# Shaping a minibinder for a halobacterial universal stress protein

The target is a nucleotide-binding universal stress protein of the UspA family from Halobacteria, possibly a single domain of it.

Target sequence: MQRALVVVDDTDAHRKLLQEAAEFTKNTDSELVLFSWLTPERVEENFDALESIERMEGTTYSEPDALDAARTFAREFANETLGHAEGTVEYEIATRIVDDDDVGTAILDTADEKGCDHVFIAGRKRSPTGKVLFGDTTQQVILNFDGPVTTMMN

The starting binder has 65 residues, forming two helices joined by a loop.

Starting binder: SEEEIEKLEKLREAILEVIEKLEQNVKEAIENNPHGQGAYTELVKEVIAILWKRYFERLAELEAQ

Backbone model:
């Protein structure tokens, strides 16, 4: 069974990307690996917010699991994006906490760990001259992934 | 008691201030770079739910007295 990694995020480009990946898997008998991430900064920010109220109250709250939050986002994103078709697509979710500068490396590492032979990643399409511009992450993946890379422009 | 009611109101105000800050941070992050913000917004949502759960637990404790 072939496996394809799909980067997920809450944008129209990523919704279209997942729809294309899902259609591709039907034609190739493949599974998807949905990739979702957070930065350490965002995790720390949210924990600091909880701590500020804990200090006021003199108590300790149960902190959310940051990786579980990323997993929940990916699951809800897939459910909303695929709708009725979600039940026909086999997928698992991979989550990472990584700095923005390391996301491309994390995608490449996850694709290797999960045995993915295809990557679906969104690109950016914003240029005063109309040129197609990839983000640094997308460019890193395109240049370094040993296999097909499918991209959807914003 | 009036003292406990005032403490609960202060808690509510502190929670609202934190929520406003978190929501503004998400908005700014999306405006600066819309990529990679889905999991971040989910984490913020879960933190907000925890804060309100605590507020309503304190309210219930006060009403039981």
């Amino acid at each position: 069974m072939q496996r394809a990694l799909v980067v997920v995020d809450d944008t129209d480009a990523h919704r279209k990307l997942l729809q294309e990946a899902a259609e591709f898997t039907k034609n190739t008998d493949s599974e998807l690996v949905l990739f979702s991430w957070l930065t350490p900064e965002r995790v720390e920010e949210n924990f600091d917010a909880l701590e500020s109220i804990e200090r006021m109250e003199g108590t300790t709250y149960s902190e959310p699991d940051a990786l579980d939050a990323a997993r929940t986002f990916a699951r809800e994103f897939a459910n909303e994006t695929l709708g009725h078709a979600e039940g026909t697509v086999e997928y698992e979710i991979a989550t990472r906490i990584v700095d923005d500068d390391d996301v491309g490396t994390a995608i490449l590492d996850t694709a290797d760990e999960k045995g993915c032979d295809h990557v679906f990643i969104a690109g950016r399409k914003r240029s005063p001259t109309g040129k197609v511009l990839f983000g640094d992450t997308t460019q890193q993946v395109i240049l370094n992934f040993d296999g097909p890379v499918t991209t959807m422009m914003n | 008691s009036e003292e406990e009611i005032e403490k609960l109101e202060k808690l509510r105000e502190a929670i609202l201030e934190v929520i406003e800050k978190l929501e503004q941070n998400v908005k700014e992050a999306i405006e600066n770079n819309p990529h990679g913000q889905g999991a971040y917004t989910e984490l913020v949502k879960e933190v907000i739910a925890i804060l309100w759960k605590r507020y309503f637990e304190r309210l219930a404790e006060l009403e039981a007295q």

The site combines helical surfaces, including target Arg42 to Glu57 and Ala66 to Glu76, with the strand at Ser36 to Leu38 and loops around Asp9 and Tyr61. Many acidic residues lie among its nonpolar patches.

All structures and binding effects described here are computed, and none has been measured. Each round mutates the template, meaning the best design so far, and is compared with it.

## 1. A39Y/E46F

Binder Ala39 rests against target Leu38 and Ala70, while binder Glu46 touches target Ala69 near the like-charged Asp68. The pair is predicted to destabilize the complex severely. No reliable binding pose emerges, so contacts cannot be assigned. A tyrosine may be too large for the alanine's space, but either mutation could be responsible.

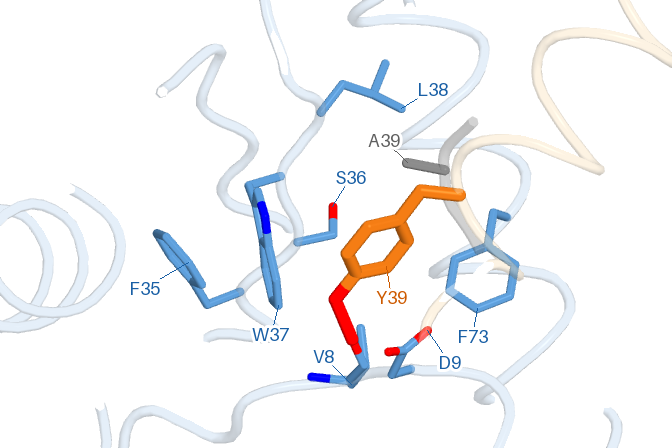
A39Y near target Trp37, Leu38 and Phe73, with the old side chain gray, the new one orange and target residues blue. The close-ups each come from a single predicted structure, whose polar contacts are dashed; the text counts only contacts that most of the models share.

## 2. L22H/A39V

Leu22, on the binder's first helix, contacts target Ala49, and Ala39 again starts against target Leu38 and Ala70. These mutations are predicted to diminish binding greatly. The model cannot place the binder with confidence. A polar ring at a nonpolar contact and crowding at position 39 are both plausible causes.

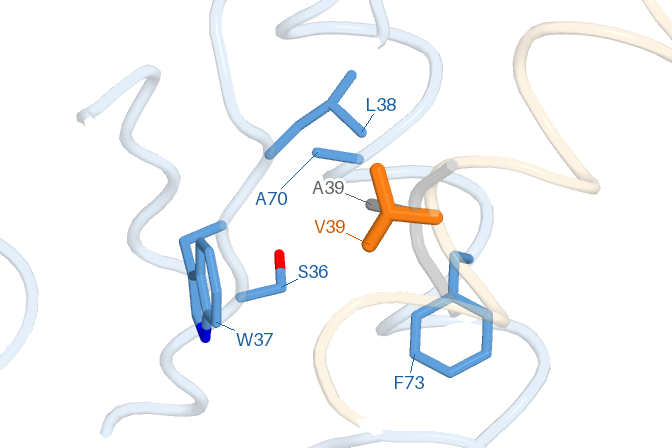
A39V beside target Trp37, Leu38, Ala70 and Phe73.

## 3. K7R/K21R/G36N

Binder Lys7 and Lys21 have no lasting target contacts, while the backbone of loop residue Gly36 hydrogen-bonds to target Asp9. Predicted binding is essentially unchanged, and the template stays. Asn36 keeps that bond, lies against target Trp37 and bonds to its backbone, but binder His35 loses target Arg124. Arg7 stays clear of the target and Arg21 only grazes it, so these gains and losses may cancel.

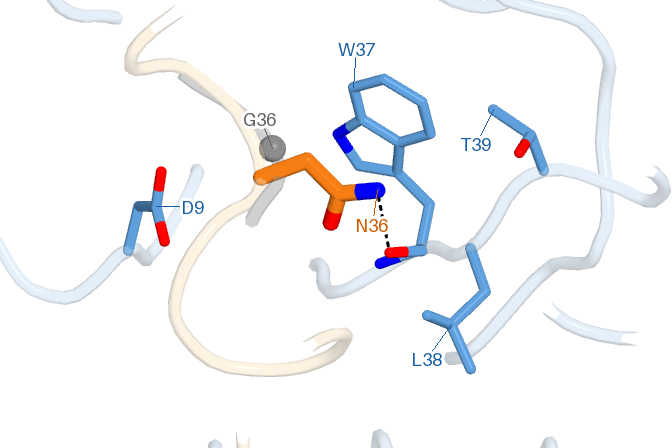
G36N among target Asp9, Trp37, Leu38 and Thr39.

## 4. G36H/Y40R/R54F

Binder Gly36 bonds to target Asp9, and binder Tyr40 leans on target Arg42 while hydrogen-bonding to Glu45. Binder Arg54 forms a salt bridge with target Glu57 and touches Tyr61. Replacing all three is expected to hurt badly. His36 merely brushes the Asp9 loop, Arg40 puts positive charge beside target Arg42, and Phe54 keeps Tyr61 without the salt bridge. Repulsion and lost polar bonds probably add up.

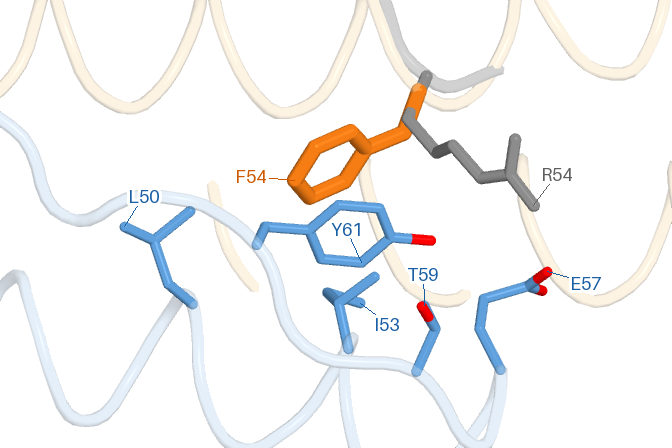
R54F with target Leu50, Ile53, Glu57 and Tyr61.

## 5. N33Q/G36N

In the binder's loop, Asn33 has no steady partner and Gly36 bonds to target Asp9. The pair is expected neither to help nor to hurt. Asn36 again engages target Trp37, Gln33 just reaches target Asp100, and binder Gln37 gains a bond to the backbone of target Asp10. Binder Asn25 and His35 lose target Glu45 and Arg124, respectively, which may offset those additions.

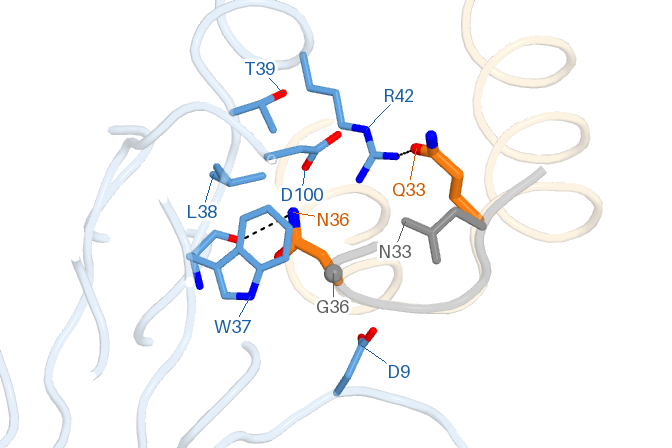
G36N and N33Q near target Asp9, Trp37, Arg42 and Asp100.

## 6. G36A/Y40D

This round alters binder Gly36, which bonds to target Asp9, and Tyr40, which meets target Arg42 and Glu45. The complex is predicted to be about as stable as before. Ala36 exchanges the Asp9 bond for contact with target Trp37, and Asp40 retains only Arg42. Neither lost hydrogen bond appears indispensable.

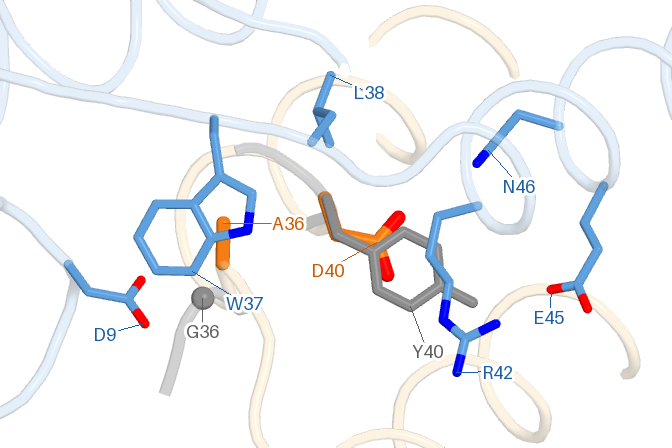
Y40D and G36A with target Asp9, Trp37, Arg42 and Glu45.

## 7. A39V/E46V

Valine replaces both binder Ala39, against target Leu38 and Ala70, and Glu46, over target Ala69 near Asp68. This is predicted to diminish binding. Val39 adds contacts with target Trp37 and Phe73, Val46 leaves Ala69, and binder Asn25 loses target Glu45. The extra bulk at 39 may displace the binder. A pose survives here, suggesting that L22H contributed to the larger loss in round 2.

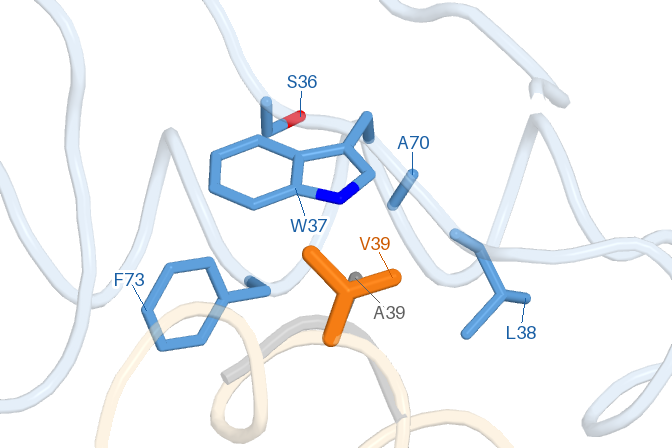
A39V against target Trp37, Leu38, Ala70 and Phe73.

## 8. Y40Q/E42Q

Binder Tyr40 contacts target Arg42 and Glu45. Binder Glu42 lies across target Ala69, Thr72 and Phe73, close to the acidic Glu76. The two glutamines leave predicted binding much as it was. Gln40 keeps Arg42 but not Glu45, and Gln42 preserves the packing without the charge. Repulsion from Glu76 may therefore cost little.

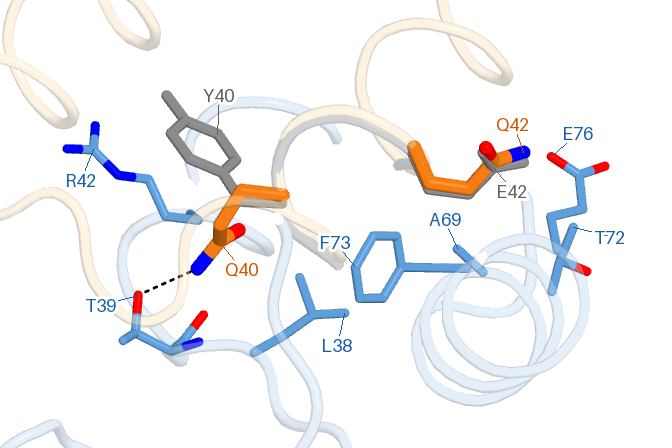
E42Q and Y40Q beside target Arg42, Ala69, Thr72, Phe73 and Glu76.

## 9. E42F/L51Q

Binder Glu42 covers target Ala69, Thr72 and Phe73, and binder Leu51 sits among target Leu50, Ile53 and Tyr61. No appreciable change in stability is predicted. Phe42 contacts Thr72, Phe73 and Glu76, while Gln51 keeps Leu50 and Ile53 but loses Tyr61. Both positions may be tolerant, or a gain at one may mask a loss at the other.

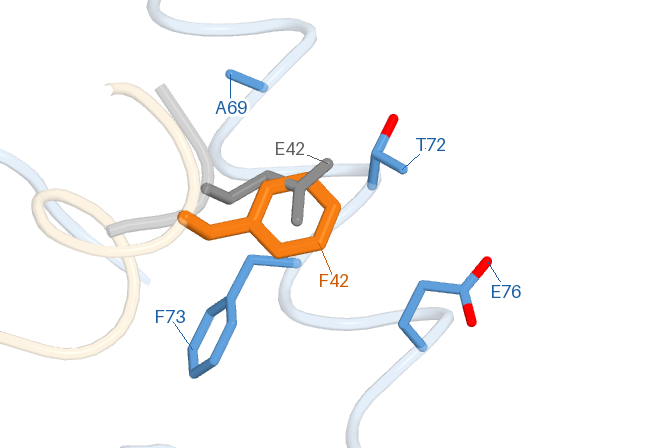
E42F alongside target Ala69, Thr72, Phe73 and Glu76.

## 10. L43Y/E46G

Binder Leu43 nestles among target Val43, Asn46, Pro64 and Ala69, and binder Glu46 shares Ala69. The combination is predicted to destabilize the complex. Tyr43 reaches further, to target Leu38 and Ala66, while Gly46 hardly touches anything. Glycine gives up packing and tends to weaken helices, which may outweigh the added contacts, though the tyrosine could also be a poor fit.

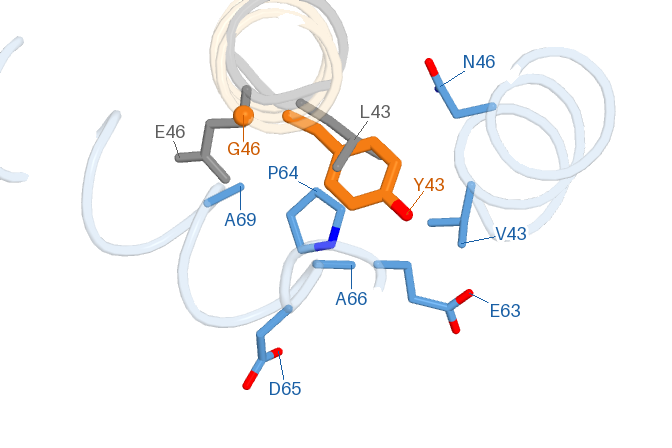
L43Y and E46G near target Val43, Asn46, Pro64, Ala66 and Ala69.

## 11. L11N/V18F/E46Y

On the binder, Leu11 touches target Glu57, Val18 meets target Ala49 and Ile53, and Glu46 rests on target Ala69. Together the mutations are expected to hurt. Asn11 hydrogen-bonds to Glu57 and Tyr46 to target Asp68 and Thr72, yet binder Leu22 and Asn25 lose their partners. Phe18 keeps the valine's neighbors, and its bulk may push the first helix away.

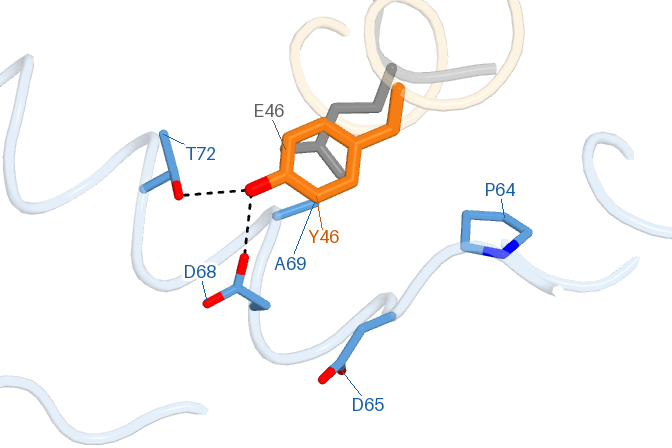
E46Y with target Pro64, Asp68, Ala69 and Thr72.

## 12. A29V/G36D

Binder Ala29 skims target Arg42, and Gly36 bonds to target Asp9. The model predicts diminished binding for this pair. Val29 remains peripheral, while Asp36 contacts target Trp37 without the Asp9 bond, and binder Asn25 loses target Glu45. Alanine lost the same Asp9 bond in round 6 at no net cost, so negative charge near Asp9 is a likelier explanation.

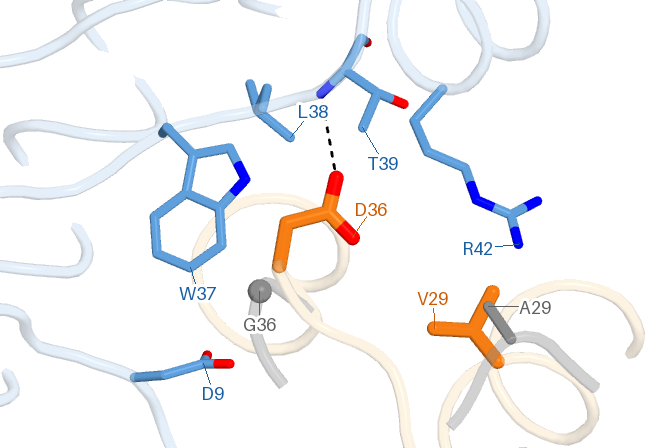
G36D and A29V near target Asp9, Trp37 and Arg42.

## 13. Y40I/E42A/L51F

Binder Tyr40 meets target Arg42 and Glu45, Glu42 spans target Ala69, Thr72 and Phe73, and Leu51 contacts target Leu50, Ile53 and Tyr61. Changing them is predicted to destabilize the complex. Ile40 trades Glu45 for target Leu38, Ala42 no longer reaches Thr72, and Phe51 adds target Ala49. Thinner packing at 42 or crowding at 51 could account for the loss.

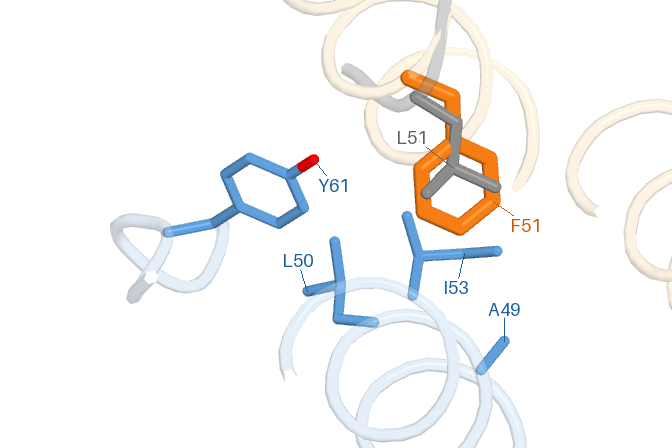
L51F among target Ala49, Leu50, Ile53 and Tyr61.

## 14. H35G/G36N/Y40Q

Binder His35 touches target Arg124, Gly36 bonds to target Asp9, and Tyr40 contacts target Arg42 and Glu45. The three mutations are predicted to boost binding, and this design becomes the template. Asn36 keeps the Asp9 bond and adds one to the backbone of target Trp37. Gln40 lies against target Leu38 and Arg42, and binder Gln37 bonds to the backbone of target Asp10.

G36N and Y40Q each appeared in neutral rounds. Gly35, which makes little contact itself, may give the loop the flexibility to exploit them, but its effect is not isolated.

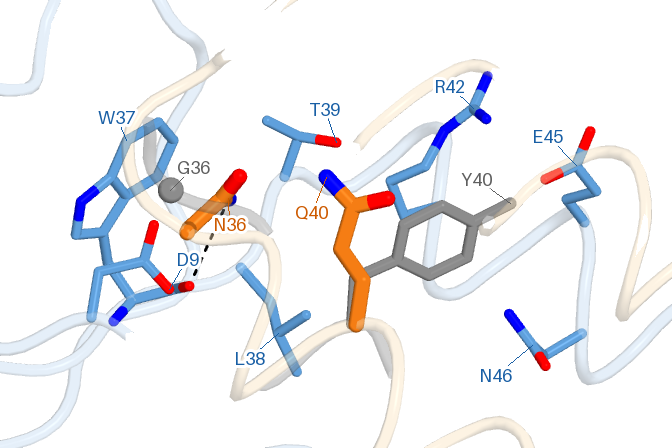
G36N and Y40Q with target Asp9, Trp37, Leu38 and Arg42.

## 15. L11K/N36S

Binder Leu11 rests on target Glu57, while the newly installed Asn36 engages target Asp9 and Trp37. This pair is expected to hurt. Lys11 forms a salt bridge with Glu57, but binder Arg58 loses its own, so one bridge seems merely to replace another. Ser36 drops the bond to the Trp37 backbone, and binder Glu42 loses target Phe73, either of which may contribute.

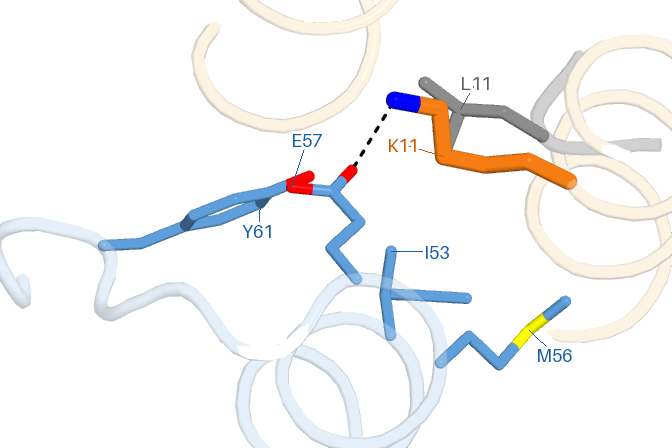
L11K beside target Ile53, Met56, Glu57 and Tyr61.

## 16. I19A/P34S

Binder Ile19 has no steady target contact, and Pro34 only brushes target Trp37. The mutations are predicted to stabilize the complex, and both pass into the template. Ser34 and the backbone of binder Gly35 now hydrogen-bond to target Asp100. Binder Asn36 gives up its earlier hydrogen bonds for one to the backbone of target Val8. Removing the rigid proline plausibly lets the loop settle against Asp100, although Ala19, still out of contact, could act indirectly.

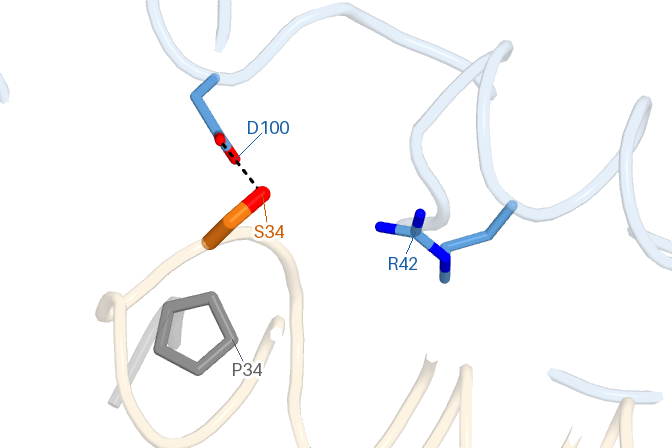
P34S with target Arg42 and Asp100.

## 17. I30R/L59K

Neither binder Ile30 nor Leu59 makes lasting contact with the target. Predicted binding holds roughly level, and the template is retained. Both new side chains remain off the interface, probably too distant for their charges to matter. Binder Gln37 loses its bond to target Asp10 without evident cost.

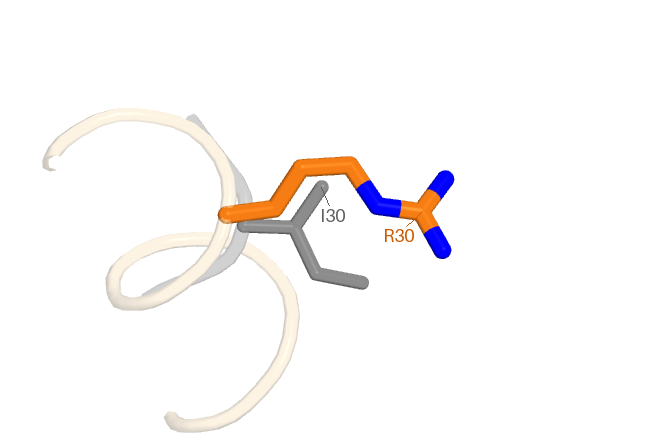
I30R, with no target residue near enough to be drawn.

## 18. V18I/E42M

Binder Val18 touches target Ala49 and Ile53, and Glu42 lies over target Ala69, Thr72 and Phe73. The expected effect is negligible, so neither mutation is kept. Ile18 and Met42 reach the same partners as their predecessors. As in round 8, removing the charge near target Glu76 brings no apparent benefit.

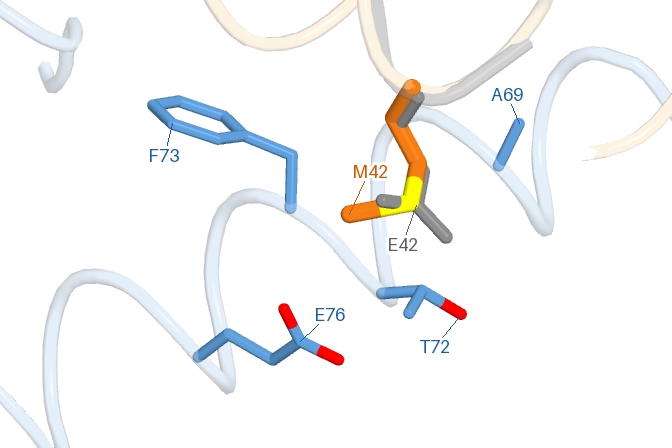
E42M across from target Ala69, Thr72, Phe73 and Glu76.

## What the predictions favor

The best design comes from round 16. It carries I19A/P34S/H35G/G36N/Y40Q and is predicted to bind far better than the start, with a confidently modelled interface.

Final binder: SEEEIEKLEKLREAILEVAEKLEQNVKEAIENNSGNQGAQTELVKEVIAILWKRYFERLAELEAQ

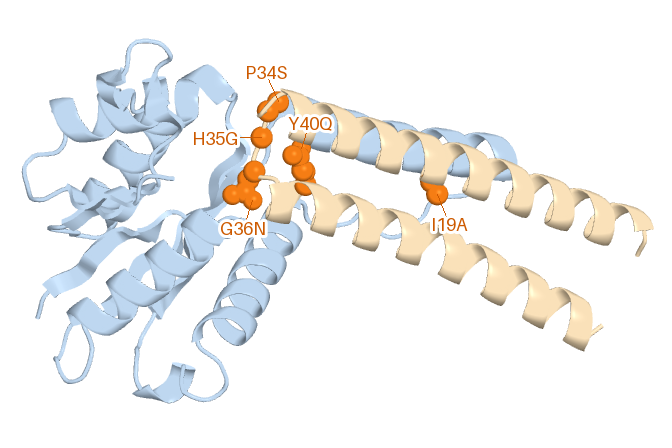
The final complex, with the target pale blue, the binder pale orange and side chains that differ from the start as orange spheres.

The predictions favor a flexible, uncharged binder loop that offers hydrogen bonds to the target's acidic residues and backbone. Ser34 and Gly35 meet target Asp100, Asn36 meets target Val8 and Trp37, and the backbone of binder Gln37 and Gly38 meets target Asp9. Both improvements include loop mutations, though no single mutation is isolated.

Along the helices, the target appears to prefer modest nonpolar side chains. Binder Ala39 fits against target Leu38 and Ala70, and every design enlarging it fares worse. Binder Leu43, Ile50 and Leu51 cover the surface from target Leu38 to Ala69, while Val18 and Leu22 cover target Ala49. At the edges, binder Asn25 bonds to target Glu45 and Arg58 pairs with target Glu57.

Binder position 42 accepts varied side chains long enough to reach target Thr72 and Phe73. Glu46 is best retained despite nearby target Asp68, since every design replacing it does worse, always alongside other mutations. The predictions also caution against aspartate at binder position 36, arginine at 40, histidine at 22, and bulky residues that add local contacts while the rest of the interface loosens.